The target is a bacterial two-component system response regulator.

Target sequence: MKKILIVEDHMDIRKLLKMTLEFDDFEIHEAATGDAGWALARELQPDIVLLDVMMPGTLNGLDVCRRIKSDPGMRHTKVVMLTARVQSDDRAAGFVAGADDYLMKPFSTLQVLETIYRMEAAS

Starting minibinder sequence: SYEEREAAALYEILKERVKNMEPTSREERIKKEVFERLLDEIKELLDQIEASDSPKERRELLKQAQGFSTIIQFFH

Co-folded model of the target and the binder:
């Protein structure tokens, strides 16, 4: 059973993601902040992280992504960034932080499923 | 309030739109079921708004209902 961690501060988007992924056999975990997301990532060593770029608090999504990708215990972990912007700055920042892919908001349930299946195939 | 009435009217529009979806793939069936569950959340929030005497609580519930409605409108 693959472990998916959703790190997203907007409850409505987090519920959309959880409800979409519940139709498959995933162990789904959630965090509403970057700090909680990083703590859960260390504890769970998840297979896939869906990670919002813009989150309030100490750690934003890029900070969390860099930490995950620098952790030898999480080499297997795929990080998909959730971004509200199509501008090259957000994609470039995600690439520098080591993200494996991105979903641009507003994303469809189809885009979510296709992205998850692609991440599973690459692991 | 006007915003509360507007949210209730939008719920009915979205409910009818989702009811009329005709999915032809597994992913489209998942989408329809997800939106139906989100509509249930909106309905519950609207019922809680109607039952609440607290203007602050009503506004917080309304904001949540509007968030779910936005998902159905734009995250298709």
């Amino acid at each position: 059973m693959k472990k998916i961690l959703i790190v997203e501060d907007h409850m409505d988007i987090r519920k959309l993601l959880k409800m979409t992924l519940e139709f498959d056999d995933f162990e789904i975990h959630e965090a509403a902040t970057g700090d909680a997301g990083w703590a859960l990532a260390r504890e769970l060593q998840p297979d896939i992280v869906l990670l919002d770029v813009m989150m309030p608090g100490t750690l934003n999504g890029l900070d969390v992504c860099r930490r995950i990708k620098s952790d030898p215990g999480m080499r297997h972990t795929k990080v998909v960034m959730l971004t509200a912007r199509v501008q090259s700055d957000d994609r470039a920042a995600g690439f520098v932080a080591g993200a494996d892919d991105y979903l641009m908001k507003p994303f469809s349930t189809l885009q979510v499923l296709e992205t998850i299946y692609r991440m599973e195939a690459a692991s | 309030s006007y915003e509360e009435r507007e949210a209730a009217a939008l719920y009915e529009i979205l409910k009818e739109r989702v009811k009329n979806m005709e999915p032809t793939s597994r992913e489209e069936r998942i989408k329809k079921e997800v939106f139906e569950r989100l509509l249930d959340e909106i309905k519950e929030l609207l019922d809680q708004i109607e039952a609440s005497d607290s203007p602050k609580e009503r506004r917080e519930l309304l904001k949540q209902a509007q968030g779910f409605s936005t998902i159905i409108q734009f995250f298709h």

Every structure described here is predicted, and every statement about binding is computed from those structures rather than measured.

The interaction between the target and the F75I mutant is predicted to suffer greatly. In the starting design, the binder's Phe75 lies in a loop near the C-terminus and rests against Ile13, Leu16, Lys105, Pro106 and Phe107 of the target. Isoleucine gives up these partners for the target's Ser108, and the binder's Ile71 also loses touch with Ile13. A short, branched side chain probably cannot fill this largely nonpolar site as an aromatic ring does. The starting design remains the running best.

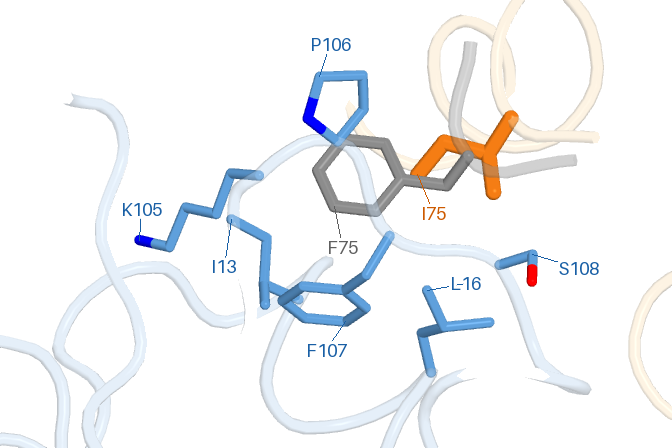
F75I is shown with the old side chain in gray, the new one in orange, and target residues Ile13, Leu16, Lys105, Pro106, Phe107 and Ser108 in blue. Throughout, dashed lines are the polar contacts of just the one model drawn; the text goes by what most predictions agree on, which may be fewer bonds.

When Q64I/F68K is introduced, the modelled complex is much weaker. Both positions belong to the binder's third helix, where Gln64 touches the target's Met11 and Phe68 lies across Met11, Asp12 and Lys15. The mutant cannot be placed reliably on the target, so its contacts are unknown. Trading a ring for a positive charge beside Lys15 may be unfavorable, but the effects of the swaps cannot be separated, and neither is kept.

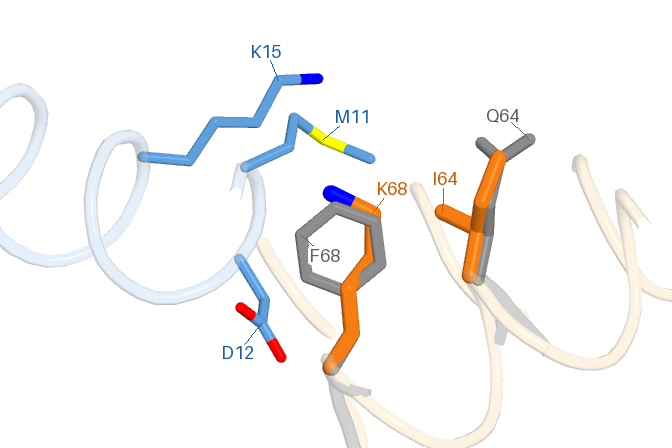
Q64I/F68K is laid onto the earlier design's pose, beside target residues Met11, Asp12 and Lys15.

Introducing R26W into the binder sharply lowers its predicted affinity. Arg26, in the second helix, forms a salt bridge with the target's Asp24 and hydrogen bonds to Tyr117 and the backbone of Phe23. Tryptophan lacks both the charge and the spread of hydrogen-bond donors that arginine offers, which may explain why no dependable binding arrangement emerges. Arg26 is retained.

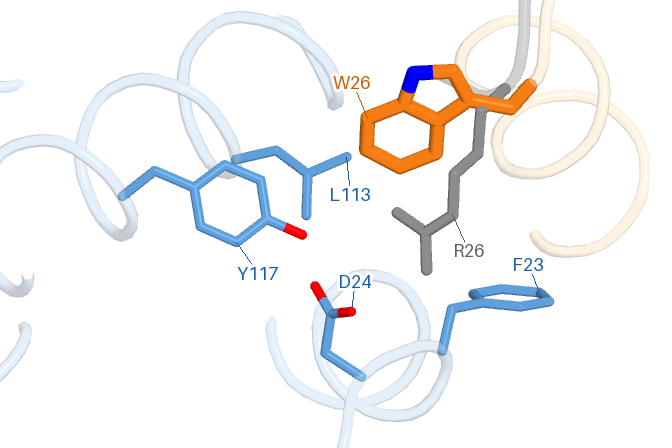
R26W is shown with target residues Phe23, Asp24, Leu113 and Tyr117.

Once I71R/H76T is introduced, the design is expected to be a far weaker binder. Ile71, in the third helix, sits against the target's Asp12, Ile13 and Leu16, whereas the binder's terminal His76 only grazes Ser108. The mutant's position on the target is uncertain. Forcing a long, charged side chain against Ile13 and Leu16 seems the likelier cause, although neither swap is tested alone. Both are discarded.

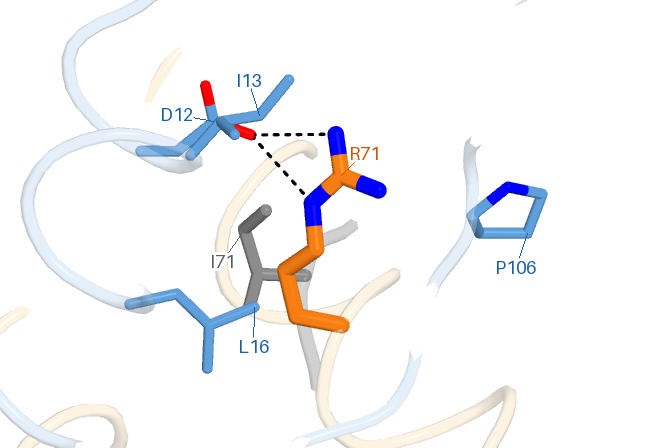
I71R is shown with target residues Asp12, Ile13, Leu16 and Pro106.

With Q48K, predicted binding stays about where it was. Position 48 is in the binder's second helix, and neither glutamine nor lysine makes a lasting contact with the target from there. The added charge apparently has no partner across the interface, and the running best keeps Gln48.

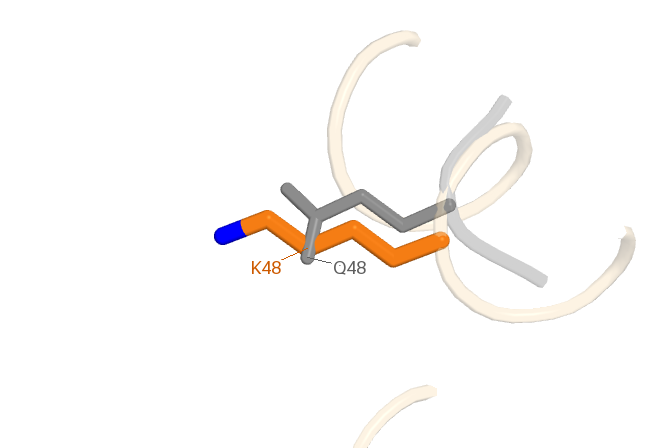
Q48K is shown, with no target residue near enough to be drawn.

The computed outcome of I30W for engagement of the target is a large loss. Ile30, in the binder's second helix, fits among the target's Thr20, Phe23 and Leu113. With tryptophan there, the prediction settles on no trustworthy arrangement. The indole is plausibly too bulky for a space that suits isoleucine, and the swap is dropped.

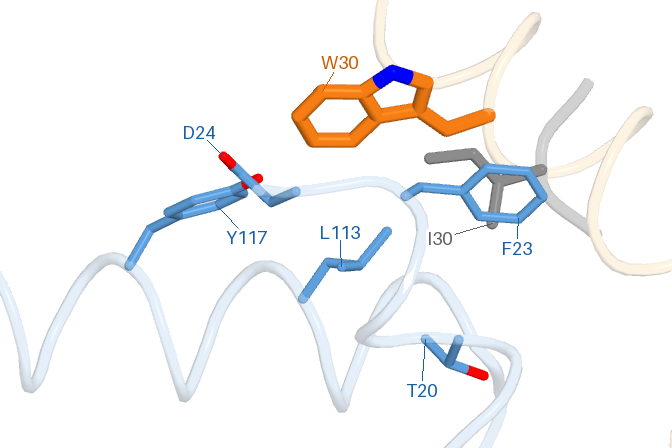
I30W is shown with target residues Thr20, Phe23, Asp24, Leu113 and Tyr117.

The interaction between the target and the F75Y mutant is predicted to benefit greatly. Unlike isoleucine, tyrosine preserves the ring at this loop position, and it stays against the target's Ile13, Leu16, Pro106 and Phe107, although contact with Lys105 lapses. Together the two swaps suggest that the site prefers an aromatic residue. The contacts do not explain the advantage over phenylalanine, since no hydrogen bond to the target appears for the new hydroxyl. F75Y is carried forward, and this mutant becomes the running best.

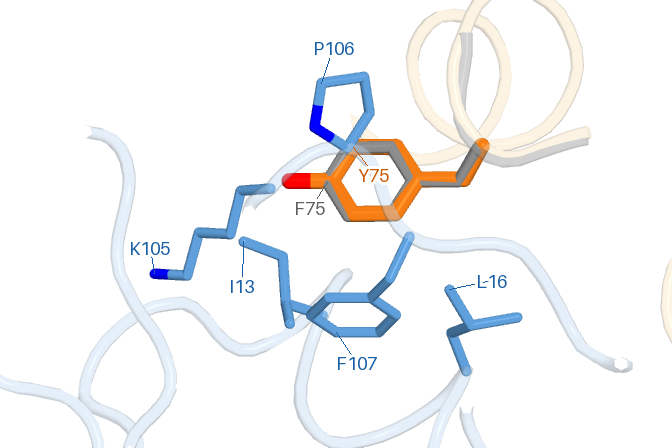
F75Y is shown with target residues Ile13, Leu16, Lys105, Pro106 and Phe107.

When E33Y/I71Y is introduced into that design, the predicted complex is much weaker. In the binder's second helix, Tyr33 keeps the contact that glutamate makes with the target's Phe23 and adds packing and a hydrogen bond with Glu22. Tyr71 still touches the target's Leu16, but leaves Asp12 and Ile13 and hydrogen bonds to the backbone of Phe107 and Thr109.

Other contacts shift as well. The binder's Val34 gains the target's Thr20 and Thr109, and its Glu41 gains Met19, while its Glu27, Ile30 and Lys31 lose Leu113, Thr20 and Thr109, respectively. The new hydrogen bonds thus seem to come at the price of a disturbed fit, which cannot be assigned to either swap alone. Neither is adopted.

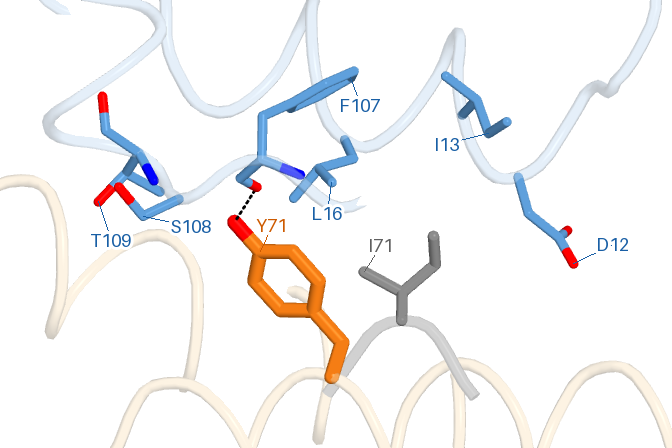
I71Y is shown with target residues Asp12, Ile13, Leu16, Phe107, Ser108 and Thr109.

Introducing L45V leaves the binder's computed affinity essentially unchanged. Neither leucine nor the smaller valine engages the target consistently from this part of the second helix, which probably accounts for the indifference. The running best retains Leu45.

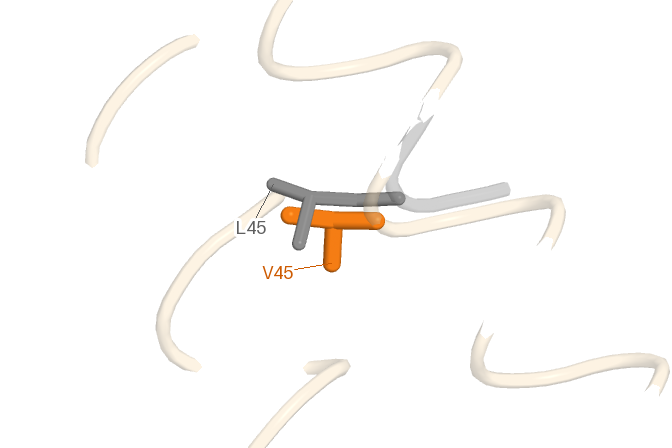
L45V is shown, with no target residue within drawing distance.

Once R26V/F68H is introduced, the design becomes a far weaker binder in the prediction. Valine cannot reproduce the polar bonds from the binder's Arg26 to the target's Phe23, Asp24 and Tyr117, and histidine offers Met11, Asp12 and Lys15 a smaller, more polar ring than the binder's Phe68 does. Either change could contribute, and the modelled complex is too uncertain to reveal new contacts. The pair is set aside.

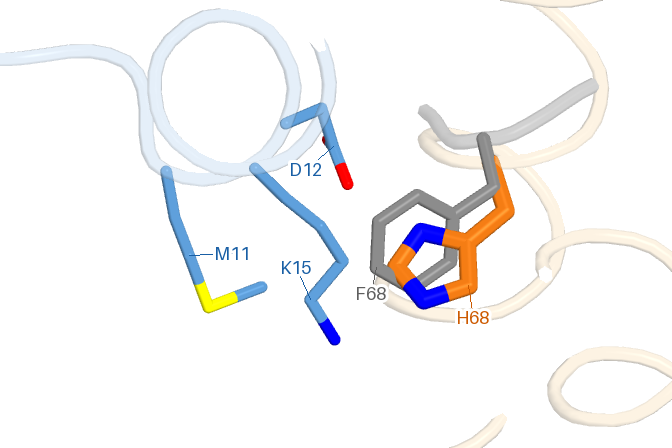
F68H is shown with target residues Met11, Asp12 and Lys15.

In the case of L38M, modelled binding holds roughly steady. Leu38, in the binder's second helix, leans on the target's Met19, and methionine keeps that contact while also reaching Leu16. The site appears to accept either nonpolar chain, and an additional neighbor need not bring an advantage. The swap is not carried forward.

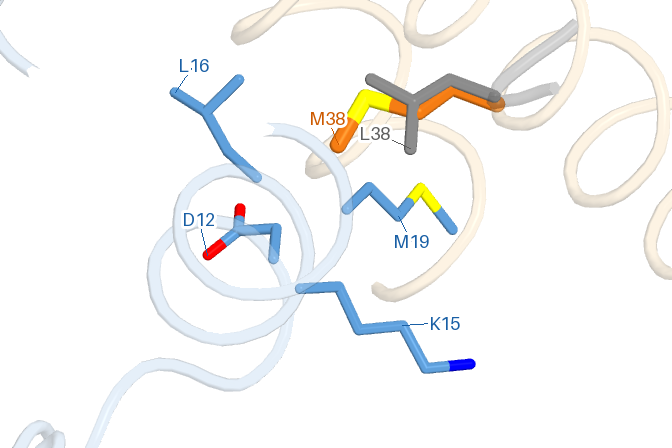
L38M is shown with target residues Asp12, Lys15, Leu16 and Met19.

The predicted outcome of V34L for engagement of the target is a severe loss. Val34 lies a turn before Leu38 on the same binder helix and also meets the target's Met19. Leucine is only one carbon larger, yet the mutant has no reliable placement. This suggests that space is tight here and that shape matters as well as hydrophobicity. Val34 stays.

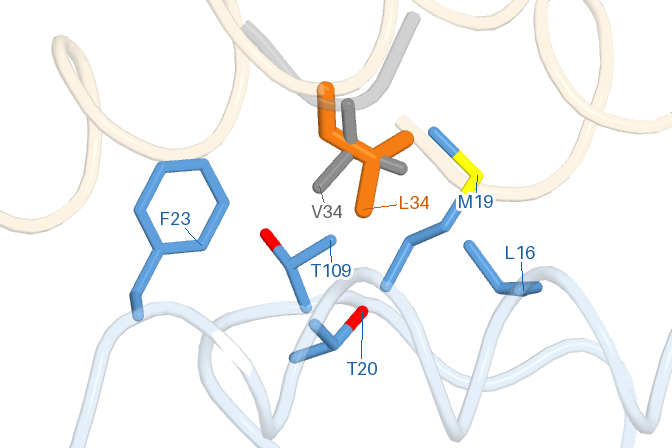
V34L is shown with target residues Leu16, Met19, Thr20, Phe23 and Thr109.

The interaction between the target and the R26V mutant is expected to suffer badly. The salt bridge to the target's Asp24 and the hydrogen bonds to Phe23 and Tyr117 disappear, and valine finds no stable contact in their place. Nearby, the binder's Glu27 loses the target's Leu113, and its Ile30 loses Thr20, so arginine seems to anchor this end of the helix. R26V is therefore damaging without F68H, whose own effect remains unknown. The running best is unchanged.

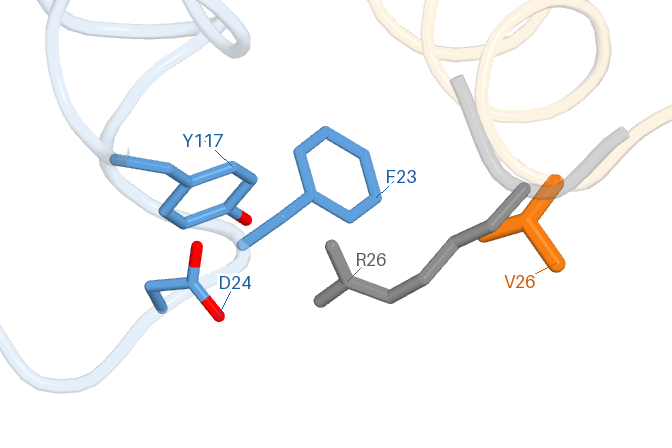
R26V is shown with target residues Phe23, Asp24 and Tyr117.

When R26I/E27L is introduced, the computed complex is much weaker. Ile26 has no consistent hold on the target, while its helical neighbor Leu27 touches the target's Leu110 and Leu113, as Glu27 does. The binder's Val34 gains Phe23, but its Ile30 and Lys31 part from Thr20 and Thr109. Given the other swaps at position 26, the loss of arginine is the probable cause, although E27L is not assessed separately. Both swaps are rejected.

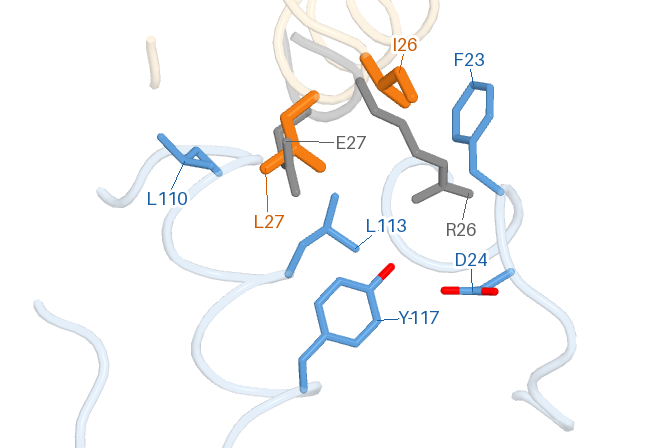
R26I/E27L is shown with target residues Phe23, Asp24, Leu110, Leu113 and Tyr117.

Introducing E27K/F68L into the binder raises its predicted affinity. Lys27 maintains the contacts with the target's Leu110 and Leu113, extends to Glu114 and Tyr117, and forms a salt bridge with Glu114. Lysine plausibly suits this spot because its hydrocarbon stem can lie along the leucines while its positive tip meets a carboxylate that glutamate would repel.

In the third helix, Leu68 keeps the target's Asp12 and Lys15, but both it and the binder's Gln64 lose Met11. Meanwhile, the binder's Leu38 and Glu41 gain packing against Lys15. The new salt bridge is an attractive explanation, but the improvement can be credited only to the pair. Both swaps join F75Y in the running best.

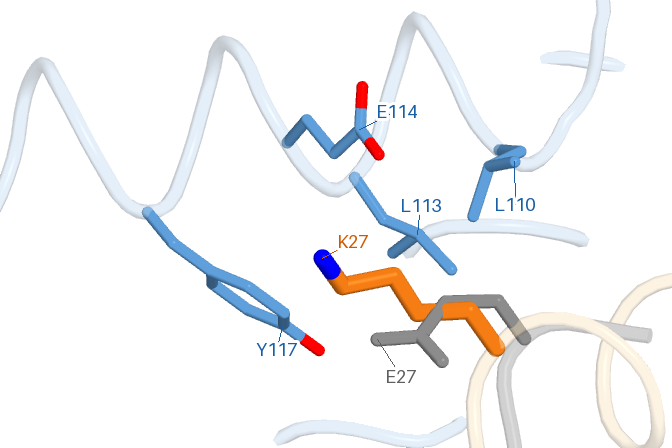
E27K is shown with target residues Leu110, Leu113, Glu114 and Tyr117.

Once S54D is introduced, the design is predicted to be neither an appreciably tighter nor a weaker binder. Position 54 lies in a binder loop, where neither serine nor aspartate is in sustained contact with the target. Ser54 is retained.

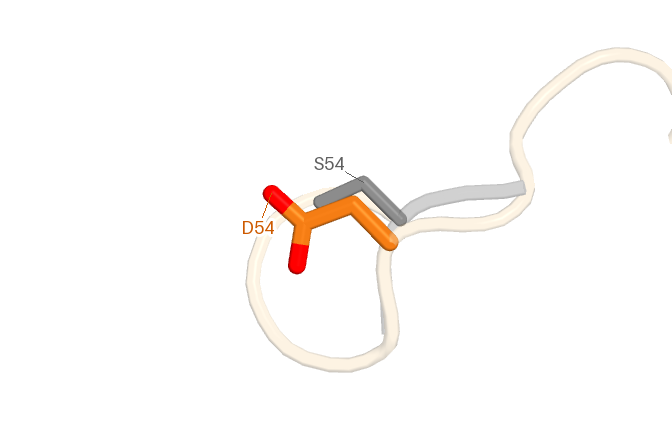
S54D is shown, with no target residue close enough to appear.

The best design overall is E27K/F68L/F75Y, which is predicted to bind far better than the starting design and has a confidently modelled interface.

Final sequence: SYEEREAAALYEILKERVKNMEPTSRKERIKKEVFERLLDEIKELLDQIEASDSPKERRELLKQAQGLSTIIQFYH

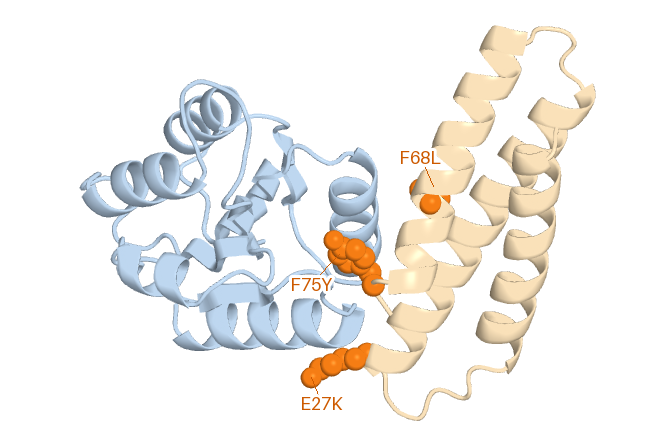
The whole final complex is shown with the target in pale blue, the binder in pale orange, and the side chains changed by E27K/F68L/F75Y as orange spheres.

For this target, the predictions favor a binder that combines closely fitted nonpolar side chains with complementary charges. In the binder's second helix, they favor arginine at position 26, bonded to the target's Asp24, Tyr117 and Phe23 backbone. Lysine at position 27, facing Glu114, is favored together with leucine at position 68, which lies against Asp12 and Lys15. The binder's Ile30, Val34 and Leu38 cover the surface formed by the target's Met19, Phe23 and Leu113, with methionine tolerated at position 38. Its Lys31, Glu33 and Arg37 add packing and its Glu41 pairs with the target's Lys15, although none of these is varied alone. Toward the C-terminus, the predictions favor keeping Ile71 against the target's Ile13 and Leu16, and placing an aromatic ring, preferably tyrosine, at position 75 beside Pro106 and Phe107.

They disfavor hydrophobic replacements for the binder's Arg26, extra bulk at positions 30 and 34, and loss of the ring at position 75. Arginine or tyrosine at position 71 and lysine or histidine at position 68 also warrant caution, though each is seen only alongside another swap. The swaps at positions 45, 48 and 54, which lack lasting contact with the target, make little difference to predicted binding.